# Antibody substitutions at a charged helical site on a DUF1318 protein

A surface rich in lysine and arginine poses a double problem for a binder: each flexible side chain carries both a positive charge and a greasy stalk, and pairing with the charge means displacing water. An antibody Fv faced such a site, mostly helical, on a DUF1318 domain-containing protein from Gammaproteobacteria. All structures, and all judgments of whether binding rose or fell, were computed rather than measured.

Target sequence: MSTRSLGFALLFGLLALMGGRETLAADLSLSSAKTQGLVGEQYDGYLGRVAGGADVQRLIANVNAKRRAQYQRIAQANNISLAAVEARAGQKTIEKTAPGHLIKLQGQGWRKK

Starting design: VH: QVQLVQSGGGVVQPRRSLRLSCAASGFTFSDYNMHWVRQAPGKGLEWVAVILRNGRVPYYADSVKGRFTVSRDNSKNTLYLQMNSLRAEDTSVYYCARGKPSPIALPGELGQMETWGQGTLVTVSS VL: QPVLTQPPSASGSPGQRVTISCSGSSSNDDDFDVNWYQQLPGTAPKLLIYSDDKRPSGVPDRFSGSKSGTSASLAISGLQSEDEAVYYCAAAEDIAEVNLVFGGGTKLTVL

Numbering runs sequentially along each chain. Antibody residues are labelled heavy or light, and unlabelled residues belong to the target.

Initially, heavy CDR-H2 lay against R73, A77 and N78, while heavy CDR-H3 reached Q70, I74, R88 and K92. Light-chain aspartates paired with K34, R67, K92 and K96. Each candidate was made from, and compared with, the running best.

## Heavy R53G and light F32Y

Heavy R53G and light F32Y were predicted to disfavor binding. Glycine gave up the arginine's hydrogen bond and packing with N78, and the pose shifted. Light Y32 only grazed K96, as phenylalanine had, making the heavy substitution the likelier cause.

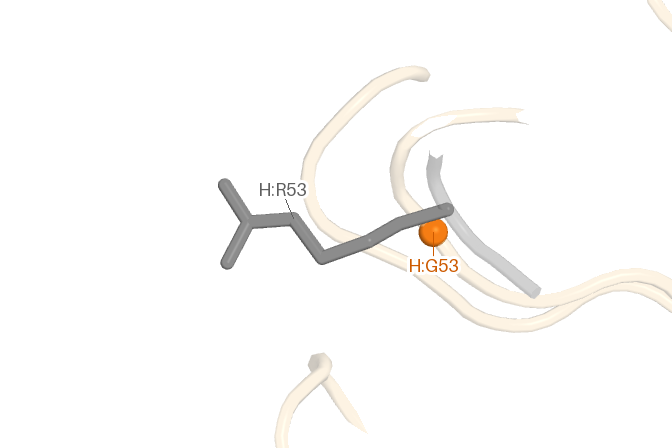
Heavy R53G, with no target residue near enough to draw; close-ups show old side chains in gray, new ones in orange and target residues in blue. These views use one predicted model apiece and draw its polar contacts as dashes; only those that persist from model to model count as bonds in the text.

## Heavy R53S, heavy P103L and light D29Y

For heavy R53S, heavy P103L and light D29Y, the computed call was far worse. Heavy S53 lost N78, heavy L103 lost proline's faint touch there, and light Y29 lost the hydrogen bond to S31. The pose moved, with nothing replacing these polar contacts.

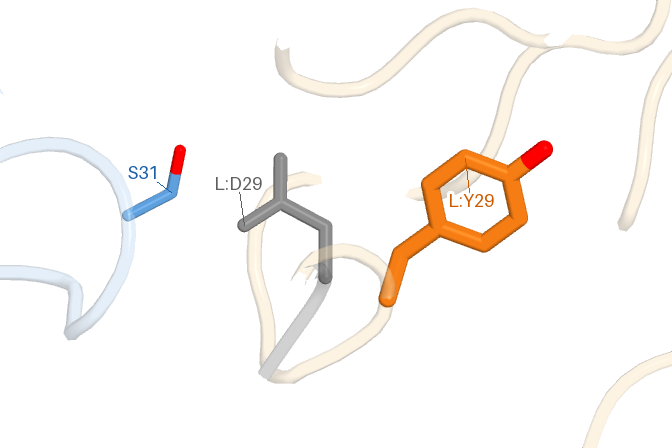
Light D29Y with target S31.

## Light D29N and light D33N

With light D29N and light D33N, contact was expected to weaken. Light N29 no longer held S31, and light N33 traded salt bridges with K92 and K96 for a hydrogen bond to K96. Asparagine nearly preserves aspartate's shape, suggesting that charge mattered at one or both positions.

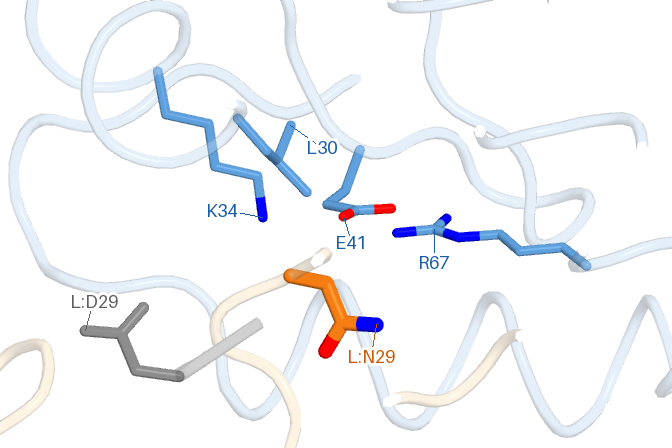
Light D29N with target L30, K34, E41 and R67.

## Heavy N54S, light D52Q and light V98L

Heavy N54S, light D52Q and light V98L were modelled as unfavorable. Serine exchanged packing against A77 for a hydrogen bond to its backbone, and light L98 lost a marginal contact with Q70. Neutral light Q52 surrendered the K96 salt bridge, a plausible cost.

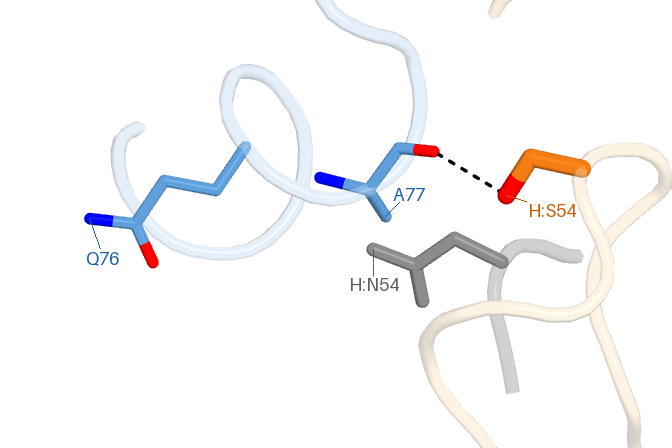
Heavy N54S with target Q76 and A77.

## Heavy A105L, heavy E109K and light D33W

Heavy A105L, heavy E109K and light D33W drew a prediction of worse binding. Heavy L105 remained peripheral. Heavy K109 lost the salt bridges to R88 and K92, while light W33 rested against K96 instead of pairing with it and K92. The pose shifted, and the missing acids probably outweighed the new packing.

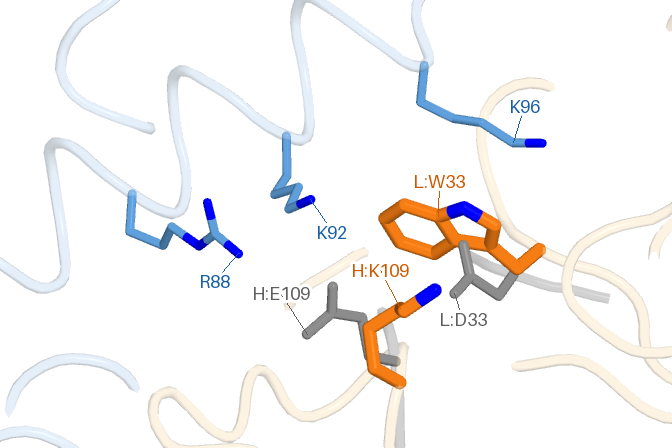
Light D33W and heavy E109K with target R88, K92 and K96.

## Light D31P and light F32D

Applying light D31P and light F32D was expected to weaken the association. Proline replaced salt bridges to K34 and R67 with packing against T93, while light D32 found no ionic partner. In the altered pose, light I95 also released Q70. Proline's rigidity may have suited this loop poorly.

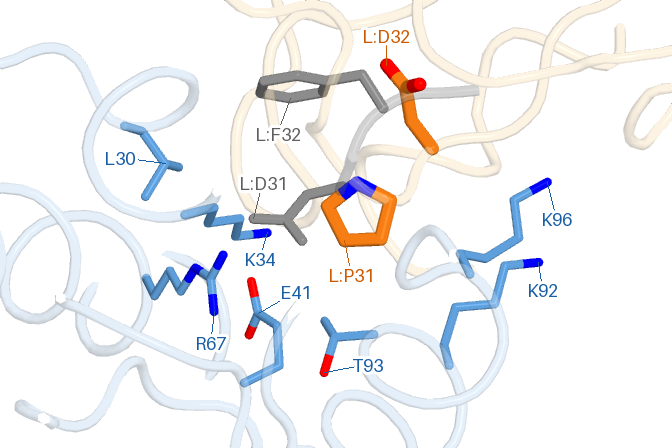
Light D31P and F32D with target residues including K34, R67, T93 and K96.

## Heavy G108T and light D30E

Heavy G108T and light D30E were predicted to favor binding, and became the running best. Heavy position 108 made no steady contact before or after. Light E30 gave up the K34 salt bridge but kept the H101 hydrogen bond, nestled against T97 and A98, and hydrogen-bonded to the A98 backbone. Glutamate's extra methylene plausibly supplied the reach, although the threonine may have helped by shaping its loop.

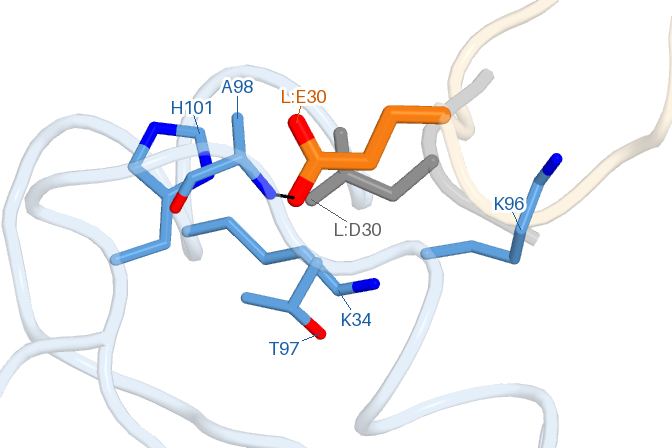
Light D30E with target K34, K96, T97, A98 and H101.

## Heavy R56S, heavy P107V and light V98P

For heavy R56S, heavy P107V and light V98P, the computed verdict was far worse. Heavy position 56 remained out of contact, heavy V107 met Q70 as proline had, and light P98 lost only a glancing contact. Light D29 lost a salt bridge to R67. These changes hardly explain so large a drop; moving prolines may have disturbed both CDR3 loops.

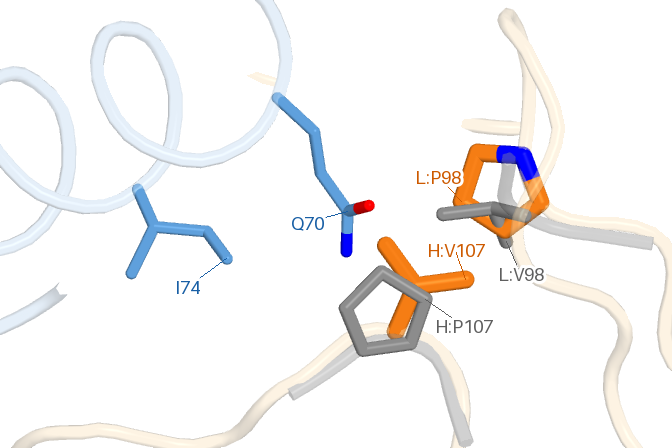
Heavy P107V and light V98P with target Q70 and I74.

## Heavy A105V, light D31G and light E97D

With heavy A105V, light D31G and light E97D, binding was expected to strengthen, and all three were carried forward. Heavy V105 still only brushed I74, and light D97 lost a faint contact with K66. Glycine removed a K34 salt bridge and packing with E41 and T93, but also a negative charge beside acidic E41. Neighboring light F32 gained a backbone hydrogen bond to K96. Reduced repulsion or a freer backbone could explain the gain, though no substitution was isolated.

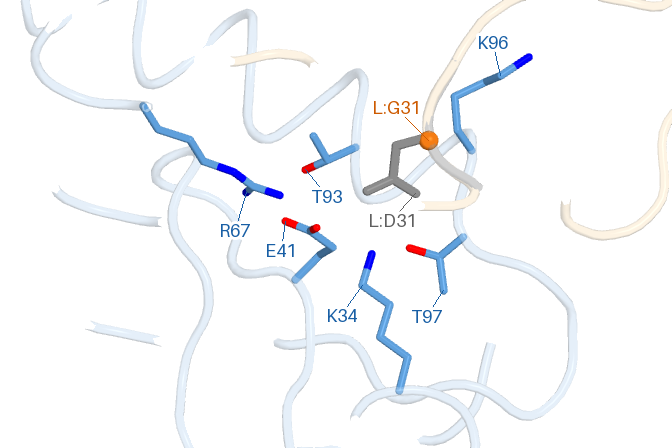
Light D31G with target residues including K34, E41, T93 and K96.

## Heavy V105E and heavy L106I

Heavy V105E and heavy L106I were predicted to disfavor binding strongly. Glutamate placed an unpaired charge near hydrophobic I74. Isoleucine, branching closer to the backbone than leucine, retained A89 and K92 but lost R88. Either could have spoiled the fit of CDR-H3.

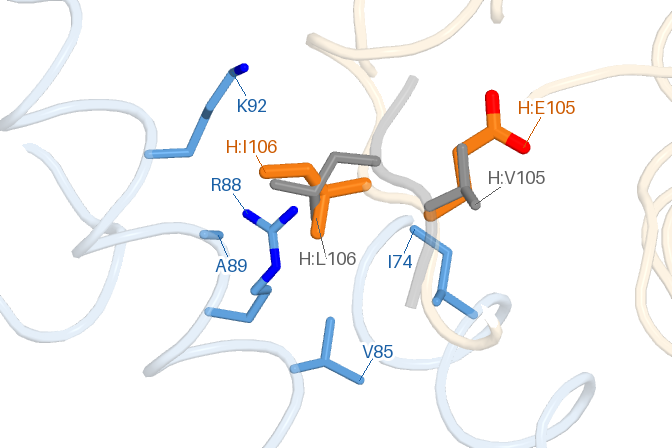
Heavy L106I and V105E with target I74, V85, R88, A89 and K92.

## Light F32W and light S51Y

Light F32W and light S51Y received a computed call of worse. Tryptophan kept the backbone bond to K96. Where serine had skimmed K92, tyrosine lay against K92, E95 and K96 and hydrogen-bonded to E95. Light D29, however, lost L30 and its R67 salt bridge, so the added bulk may have displaced CDR-L1.

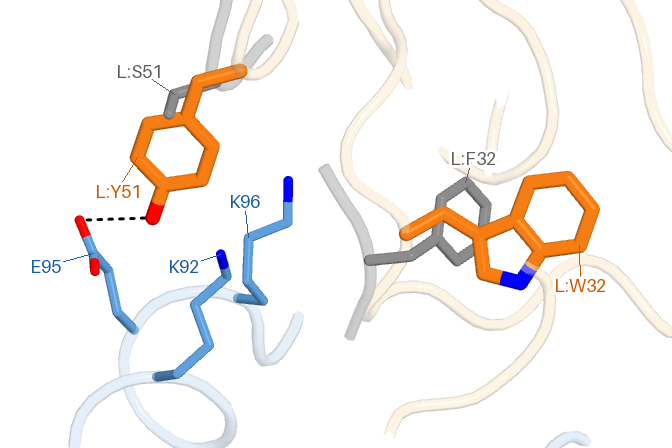
Light S51Y and F32W with target K92, E95 and K96.

## Heavy N54D, light S26R and light E30F

Under heavy N54D, light S26R and light E30F, binding was expected to weaken. Heavy D54 stayed against A77 without the backbone hydrogen bond, and light R26 lost its bond to S31. Light F30, whose ring cannot replace a carboxylate's hydrogen bonds, abandoned T97, A98 and H101 entirely.

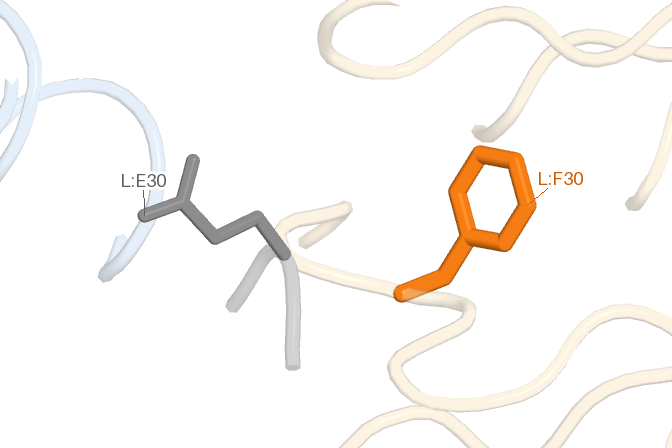
Light E30F, with no target residue near enough to draw.

## Light G31D and light V98L

Light G31D and light V98L were modelled as detrimental. The restored aspartate formed a salt bridge with K96, which glycine had scarcely reached, and leucine lost the slight contact with Q70. The pose shifted, separating light D29 from its K34 salt bridge and heavy Y59 from its Q70 hydrogen bond. The new ion pair apparently failed to compensate.

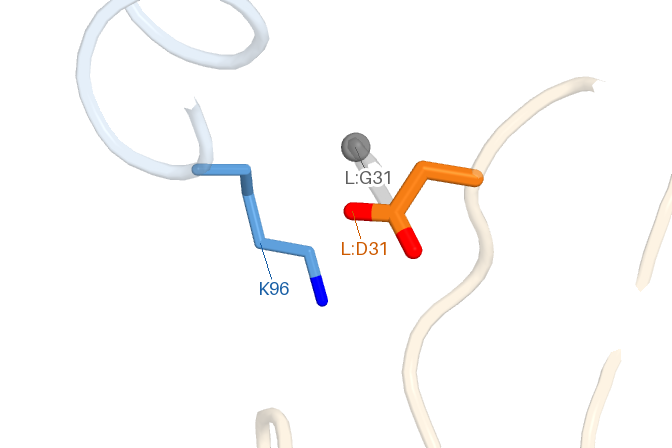
Light G31D with target K96.

## Heavy P107Y and light D29L

For heavy P107Y and light D29L, the predicted outcome was worse. Tyrosine kept proline's contact with Q70 but not with I74. Leucine lost the L30 contact and salt bridges to both K34 and R67, probably a greater cost than the repulsion from E41 that it removed.

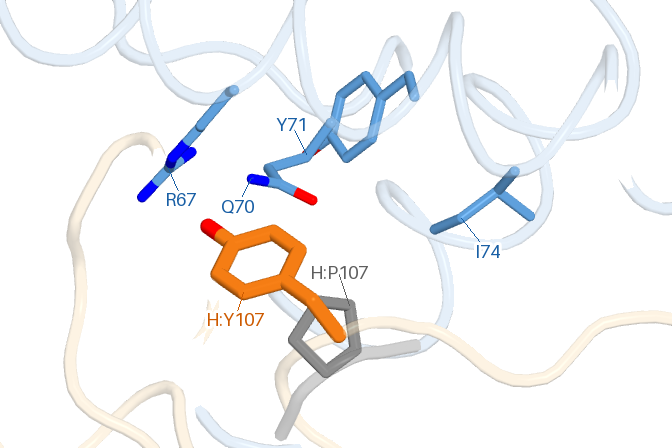
Heavy P107Y with target R67, Q70, Y71 and I74.

## Heavy L52M, heavy N54Y and light D94V

With heavy L52M, heavy N54Y and light D94V, binding was expected to weaken sharply. Methionine loosened the contact with A77, and tyrosine left A77 and its backbone bond for N78. Light V94 newly met Q70, but heavy Y59 and heavy P107 lost it as the pose shifted, suggesting that several anchors were disturbed together.

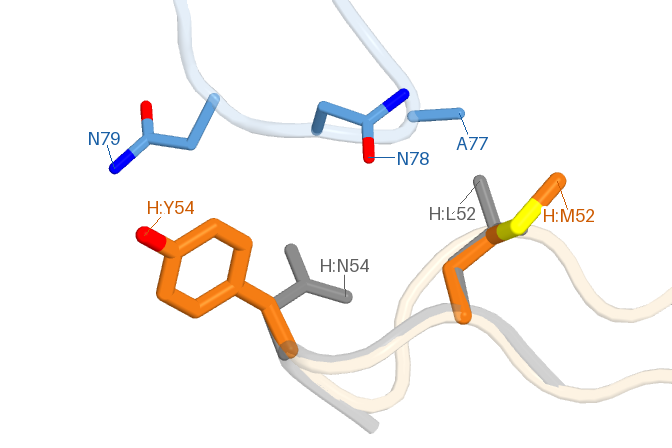
Heavy N54Y and L52M with target A77, N78 and N79.

## Light F32N and light D52E

Light F32N and light D52E were predicted to disfavor binding. Glutamate preserved the K96 salt bridge, but light N32 lost the backbone bond to K96, and light D29 lost L30 and K34. The phenyl ring may have helped position the loop.

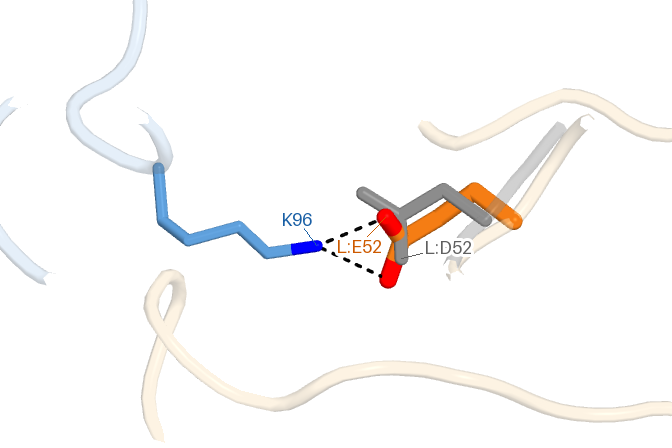
Light D52E with target K96.

## What the target asks of a binder

The best design carried heavy A105V and G108T with light D30E, D31G and E97D. It was predicted to bind far better than the start, with a confidently modelled interface.

Final design: VH: QVQLVQSGGGVVQPRRSLRLSCAASGFTFSDYNMHWVRQAPGKGLEWVAVILRNGRVPYYADSVKGRFTVSRDNSKNTLYLQMNSLRAEDTSVYYCARGKPSPIVLPTELGQMETWGQGTLVTVSS VL: QPVLTQPPSASGSPGQRVTISCSGSSSNDEGFDVNWYQQLPGTAPKLLIYSDDKRPSGVPDRFSGSKSGTSASLAISGLQSEDEAVYYCAAAEDIADVNLVFGGGTKLTVL

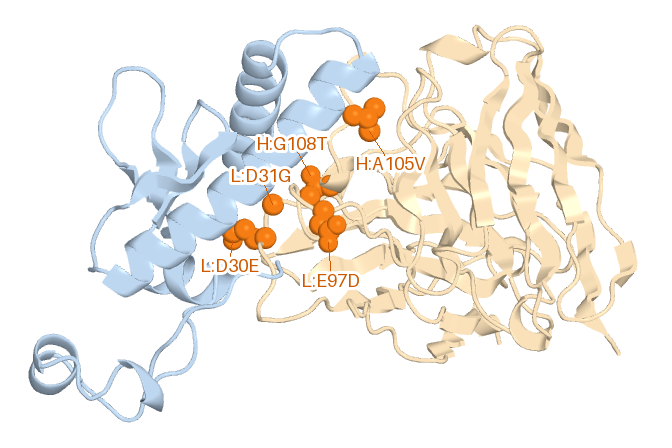
The final complex, with the target in pale blue, the binder in pale orange and side chains differing from the start as orange spheres.

The predictions favored well-placed acids: light D29 between K34 and R67, light D33 at K92 and K96, light D52 at K96, and heavy E109 at R88 and K92. They also favored glutamate at light 30, reaching A98 and H101, followed by glycine and phenylalanine at light 31 and 32.

Nonpolar side chains carried the helical contacts: heavy I104 against I80 and V85, heavy L106 against R88, A89 and K92, heavy P107 against Q70 and I74, and light I95 and A96 around R67. Heavy L52 and N54 held A77, and heavy Y59 hydrogen-bonded to Q70.

Because substitutions always came in groups, individual preferences remain inferences. The predictions discouraged neutralizing or reversing the anchoring acids, putting charge near I74, altering CDR3 prolines, and adding aromatic bulk, whose new contacts came with losses elsewhere.